# Changing a minibinder against an archaeal type-4 uracil-DNA glycosylase

The target was an archaeal type-4 uracil-DNA glycosylase, a repair enzyme that removes uracil from DNA. Its binding site included the stretch from G122 to R127, the nearby strand and loop, and the helical region beyond, combining hydrophobic side chains, backbone groups and several arginines.

Target sequence: MSDSLARVEAEVRSCTKCRLYKSAQCGVPGEGPARARIMVVGQAPGAEEDKSGRPFVGRSGKFLVTTLQKLGLSRKDVFMTSVVKHFPPKNRVPRADEISACFPYLERQLLLVAPRTVVLLGNVALRALHHHPLLKNKNVILTVHPSAAMRFPAMRKKFEADMMRLKRVISGMS

Starting minibinder, 69 residues: DEDLENMSDEEFYNVVMDAPLLSPKEVIELFKEASKEVSKEKMQKLLDFFKKQGQDEKTLKKLQKIINQ

Computed backbone of the complex, before any changes:
């Protein structure tokens, strides 16, 4: 039996595998083209994502989308998701056991979407996918999370420089 | 989005969680930026966080000097 993004989405929306569902309003599976060439992976839903059920709709998400638009990409061009699919209380860092419980959804999304380019936003995303076999032979762009980039000039400079590498990858795609 | 001083410790650590992705020079810049906005107590918590994340001792000494000023 084949897997599907629809199955992942349904399972995320009803998931109780870690404690985060107890405090979150809903699971946030991710969204984008089923065969997107670019996948963007964040850390976790924030408060606005929790309310809407959609990824990257809060302040930092809008900053990311605006940055992508400057590169010629809209939300409709990329598959957007996060390592954990539920909002952690008060936006704390997801814990290791929460990440481990939720991570199989991200693995299935990587397999199903099969992107050529993966953008990892922040240290949690890096640690979750560091040396993962599913990233073999893919273009991987690692940068700081947009929430950090918005707060610290030093992180913003890094974020902008790293996103210029994504622009070069886009220029090479047919 | 609360300012850095009034954030809970957990949210504050989430905002700075990406420091290991920075070069030592960038970490020092980040620390100087934060020191303009938060108390010495919170800067000490940030230093302790960088130490737990494996920041090198030479950089940690420079960060401690910034706190002590």
């Amino acid at each position: 039996m084949s897997d599907s993004l629809a199955r992942v989405e349904a399972e995320v929306r009803s998931c109780t595998k870690c404690r985060l569902y107890k405090s979150a309003q809903c699971g946030v599976p991710g969204e984008g083209p089923a065969r997107a060439r670019i996948m963007v992976v964040g850390q976790a839903p924030g408060a606005e994502e929790d309310k809407s059920g959609r990824p990257f709709v809060g302040r930092s998400g809008k900053f990311l989308v605006t940055t992508l638009q400057k590169l010629g990409l809209s939300r409709k061009d990329v598959f957007m998701t996060s390592v954990v699919k539920h909002f952690p209380p008060k936006n704390r860092v997801p814990r290791a056991d929460e990440i481990s419980a939720c991570f199989p959804y991200l693995e299935r999304q990587l397999l199903l979407v099969a992107p050529r380019t993966v953008v990892l936003l922040g240290n949690v995303a890096l640690r979750a996918l560091h040396h993962h076999p599913l990233l073999k032979n893919k273009n991987v762009i690692l940068t700081v999370h947009p929430s950090a980039a918005m707060r610290f000039p030093a992180m913003r400079k890094k974020f902008e420089a790293d996103m210029m590498r994504l622009k070069r990858v886009i220029s090479g795609m047919s | 989005d609360e300012d850095l001083e009034n954030m809970s410790d957990e949210e504050f650590y989430n905002v700075v969680m990406d420091a290991p992705l920075l070069s030592p020079k960038e970490v020092i810049e980040l620390f100087k930026e934060a020191s303009k906005e938060v108390s010495k107590e919170k800067m000490q918590k940030l230093l302790d966080f960088f130490k737990k994340q494996g920041q090198d001792e030479k950089t940690l000494k420079k960060l401690q000097k910034i706190i002590n000023q």

All structures and binding effects described here were computed, and none was measured. Each variant was made from, and compared with, the working design, meaning the best one up to that point.

## 1. D18->Y

D18->Y, in the binder's first helix, was predicted to bind far worse. The aspartate had hydrogen-bonded to the backbone of target N123 and H145. Tyrosine touched both residues and reached A148, but lost those bonds. A bulky ring was probably a poor substitute for a small carboxylate at this polar spot.

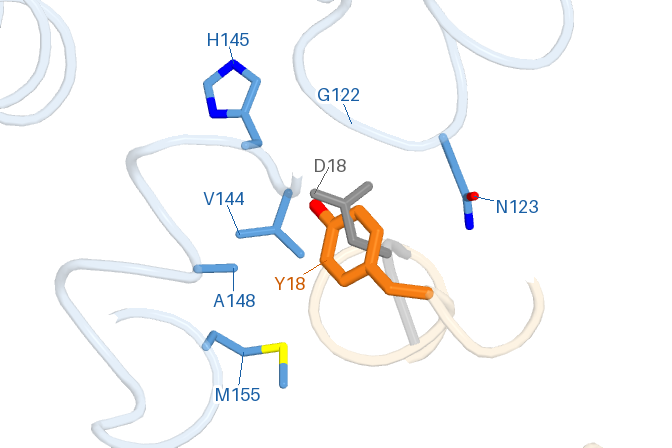
D18->Y near target G122, N123, V144 and H145, with the old side chain gray, the new one orange and target residues blue. The close-ups each come from a single predicted structure, whose polar contacts are dashed; a bond that most other predictions lack is treated as absent in the text.

## 2. L21->F

The first-helix change L21->F was expected to reduce affinity. Leucine had rested against target G122, L142 and V144. Phenylalanine added N123, L126 and T143 but left L142, and binder M17 lost its backbone hydrogen bond to target N123. The larger ring may have disturbed the fit of the helix.

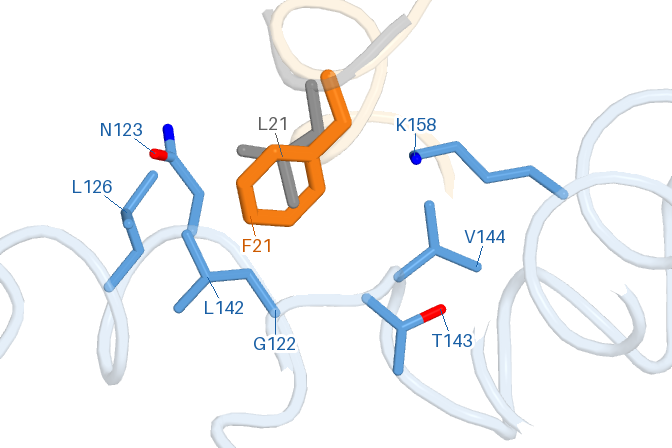
L21->F with target G122, N123, L126, L142 and V144.

## 3. D1->H

With D1->H at its N-terminus, the binder was predicted to bind worse. The aspartate had formed a salt bridge with target R59, whereas histidine found no lasting partner. Losing that charge pair was the likely cost.

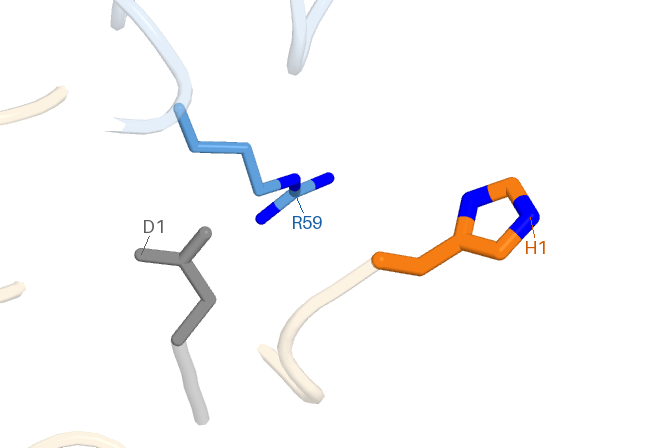
D1->H beside target R59, with the old binder overlaid on the new pose.

## 4. E26->Y

E26->Y, in the second helix, was also expected to reduce affinity. Glutamate had only grazed target A154 and K158. Tyrosine leaned on target K157 and new salt bridges appeared elsewhere, but binder E33 lost its packing against target A154. These mixed shifts did not clearly explain the result.

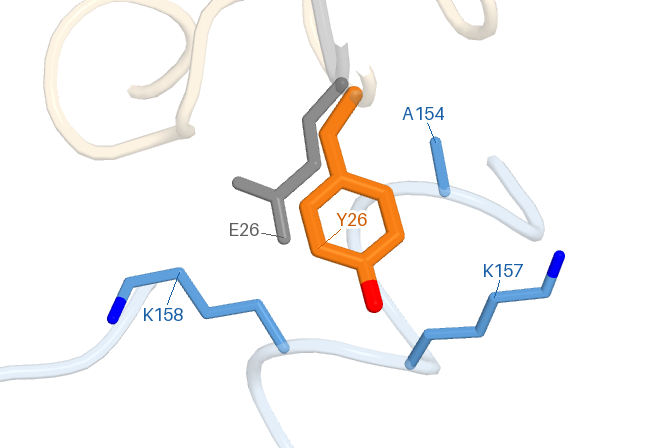
E26->Y with target A154, K157 and K158.

## 5. E33->L

Further along the second helix, E33->L was predicted to bind much worse. Glutamate had lain against target P153 and A154 and hydrogen-bonded to the A154 backbone. Leucine kept only P153, suggesting that hydrophobic contact could not replace the polar anchor.

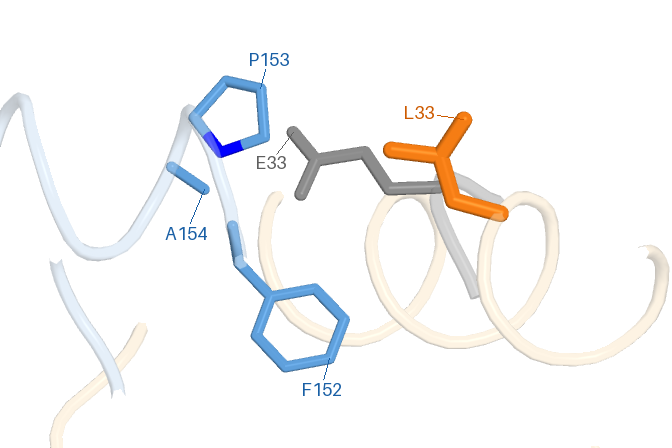
E33->L with target F152, P153 and A154.

## 6. M17->E

M17->E, in the first helix, was predicted to bind better, and it became the working design. Methionine had touched target V93 and V124 and bonded to N123 through its own backbone. Glutamate kept the valine contacts, hydrogen-bonded to N123 through its side chain and formed a salt bridge with R127. It seemed to suit this partly polar patch, although the new bonds were not necessarily the cause of the gain.

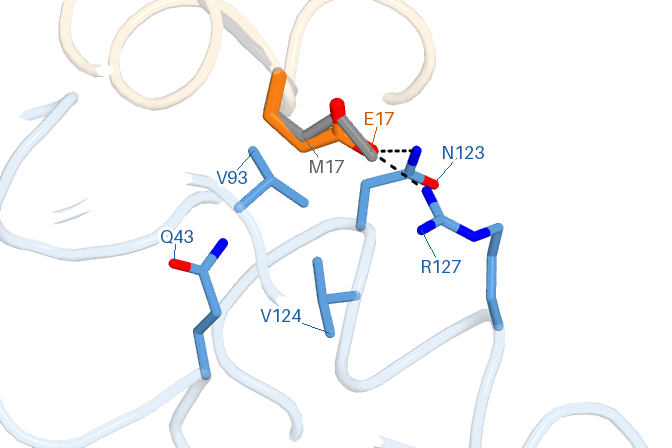
M17->E with target V93, N123, V124 and R127.

## 7. E33->K

The charge reversal E33->K was expected to reduce affinity sharply. Lysine stayed against target F152 and P153 but lost the packing and hydrogen bond at A154. Like leucine, it cannot accept a hydrogen bond with its side chain, a plausible reason for their shared outcome.

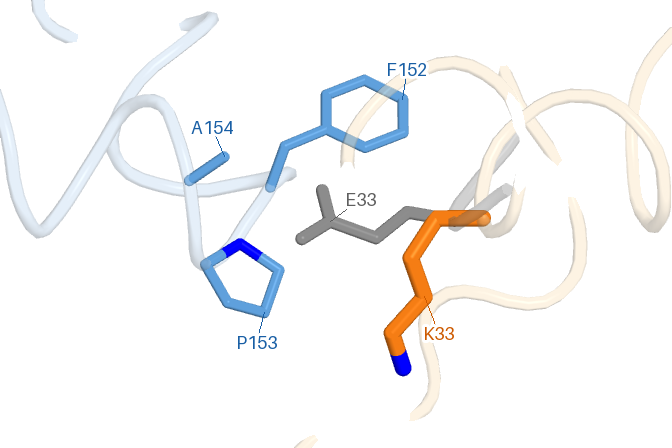
E33->K with target F152, P153 and A154.

## 8. E10->I

The variant carrying E10->I, in the first helix, was predicted to bind worse. Glutamate had lain against target R92, while isoleucine touched N91 instead. Despite some new contacts, binder E2, L4 and N14 lost interactions with target R151, F152 and N91, respectively. An acidic residue beside the arginine may have helped position this end of the binder.

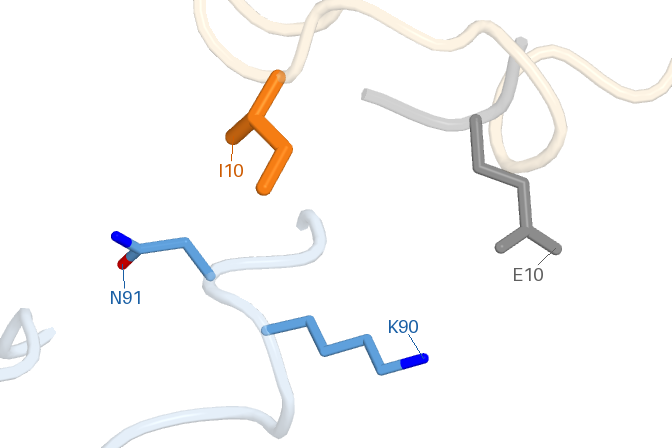
E10->I near target K90 and N91, with the old binder overlaid on the new pose.

## 9. V15->L

V15->L, also in the first helix, was expected to enhance affinity and joined M17->E in the working design. Valine had contacted target R151 and F152; leucine contacted S147 and R151, and binder E37 gained a salt bridge with target R151. A longer side chain without valine's branching next to the backbone may have sat more comfortably in the helix and against the arginine.

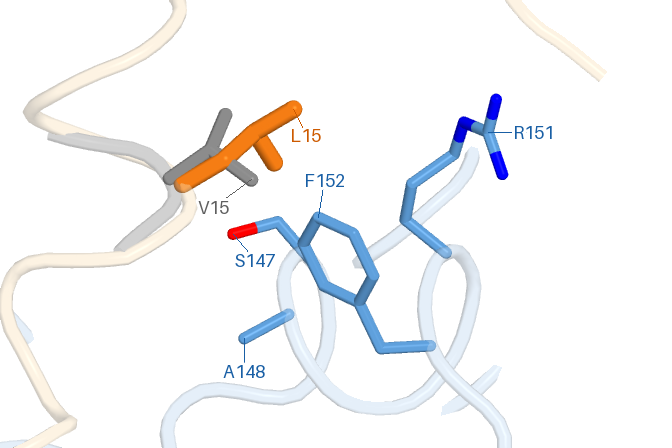
V15->L with target S147, A148, R151 and F152.

## 10. E33->K

Repeated on the updated working design, E33->K was again predicted to bind far worse. The hydrogen bond to the target A154 backbone disappeared as before. This time lysine also lay close to target R151, where like charges probably added repulsion.

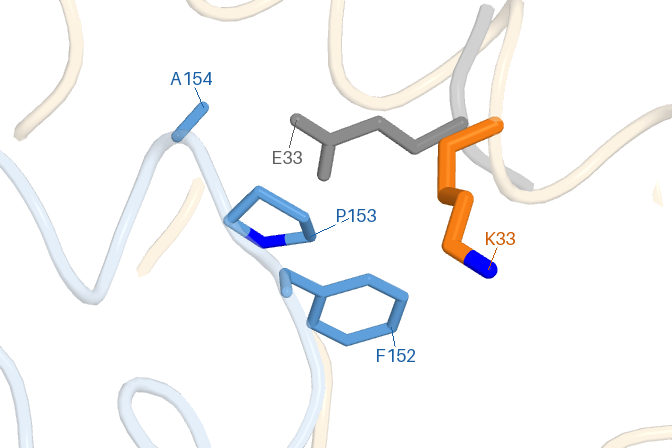
E33->K alongside target F152, P153 and A154.

## 11. E29->I

E29->I, in the second helix, was expected to leave affinity about the same and was not kept. Isoleucine settled against target A154, which glutamate had only brushed. This small hydrophobic contact apparently added little.

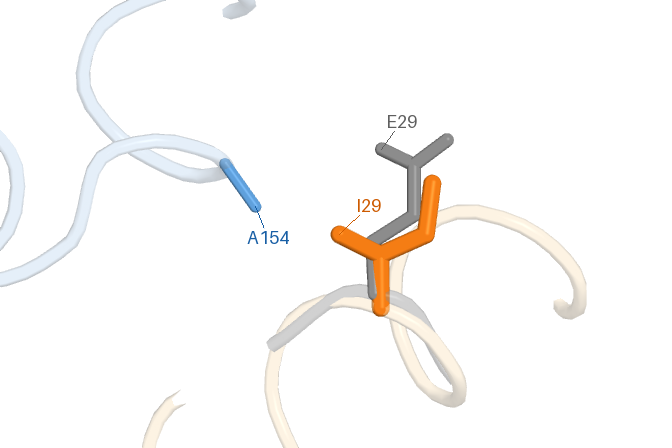
E29->I beside target A154.

## 12. L15->Y

The L15->Y variant was predicted to bind about as well as the working design, so leucine stayed. Tyrosine retained the contact with target R151 but gave up S147. The position seemed to tolerate a ring, and the S147 contact appeared dispensable.

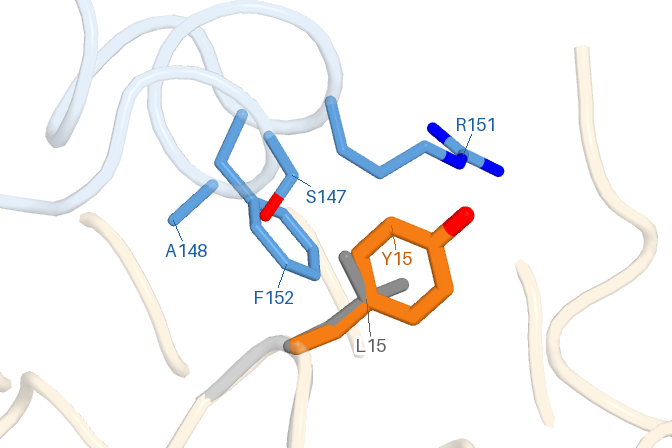
L15->Y with target S147, A148, R151 and F152.

## 13. D18->P

D18->P was expected to reduce affinity. Proline made only glancing contact with target N123, losing the aspartate's packing on G122 and V144 and its bonds to the N123 and H145 backbone. Binder N14 and E17 lost hydrogen bonds too. Proline may have distorted the helix, but the feature it shared with tyrosine was the missing carboxylate.

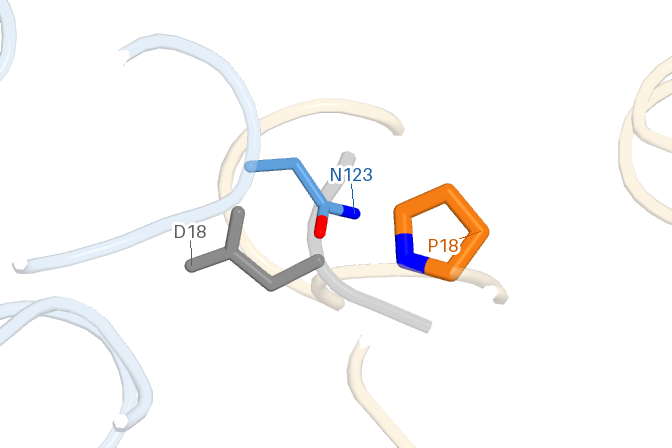
D18->P near target N123, with the old binder overlaid on the new pose.

## 14. P20->K

For P20->K, in the first helix, predicted binding was essentially unchanged, and proline was retained. Both side chains lay against target N123, suggesting that this contact made few demands on shape or charge.

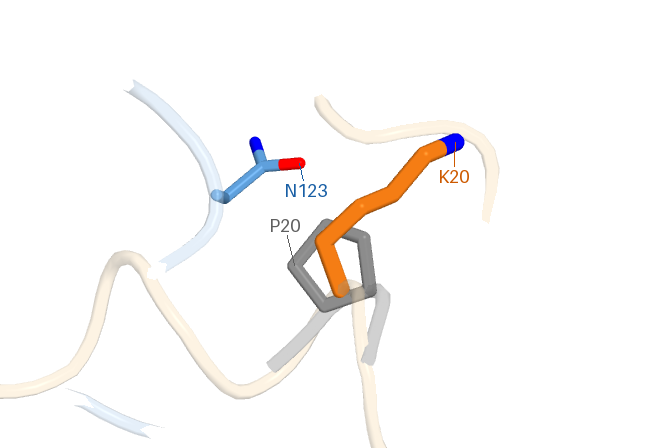
P20->K beside target N123.

## 15. L22->T

L22->T, in the loop after the first helix, was predicted to bind much worse. Leucine had nestled against target M155 and K158, whereas threonine only skimmed L126. Binder V16, E17 and D18 also lost packing contacts, though new hydrogen bonds formed. The shorter, more polar side chain probably could not fill leucine's place, letting the binder shift.

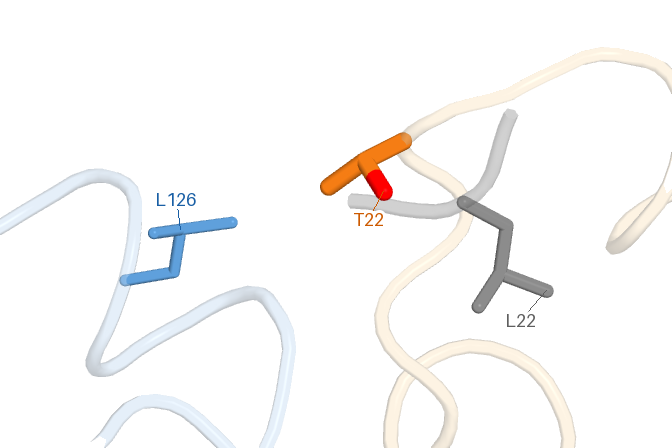
L22->T near target L126, with the old binder overlaid on the new pose.

## 16. E17->I

E17->I was expected to make little difference to affinity, so glutamate stayed. Isoleucine touched target V93 and bonded to N123 through its own backbone, but lost the V124 contact and the R127 salt bridge. That bridge therefore appeared nonessential, and the contacts did not explain why isoleucine matched glutamate when methionine had fallen short.

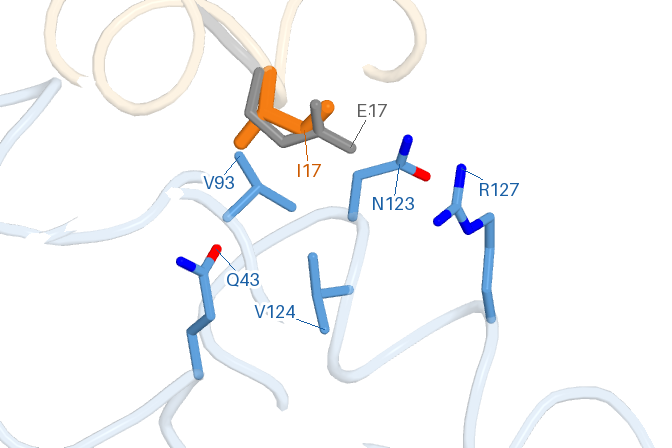
E17->I with target V93, N123, V124 and R127.

## The final design and what the target favored

The best design overall carried V15->L/M17->E. It was predicted to bind far better than the starting minibinder, with a confidently modelled interface.

Final sequence: DEDLENMSDEEFYNLVEDAPLLSPKEVIELFKEASKEVSKEKMQKLLDFFKKQGQDEKTLKKLQKIINQ

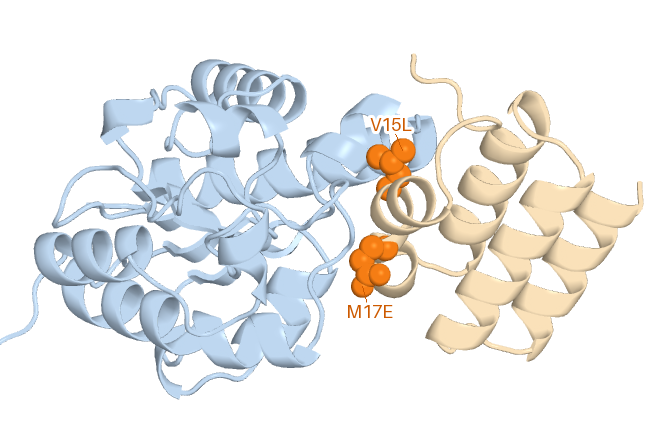
The final complex, with the target pale blue, the binder pale orange and the side chains changed by V15->L/M17->E as orange spheres.

The predictions favored acidic side chains that hydrogen-bond to the target's backbone: binder D18 at target N123 and H145, and binder E33 at target A154. Every replacement tried at those positions lowered predicted affinity. They also favored leucine at binder position 22, against target M155 and K158, and at 21, against target G122, L142 and V144.

Around that core, the predictions preferred to keep binder D1 and E10, near target R59 and R92, as well as E26. Binder position 15 did best with leucine or tyrosine against target R151, and position 17 with glutamate or isoleucine beside target V93. Positions 20 and 29 tolerated the changes tried.

The changes to avoid, by these predictions, were trading the D18 or E33 carboxylate for hydrophobic contact, placing lysine at 33, enlarging L21 to phenylalanine and shrinking L22 to threonine.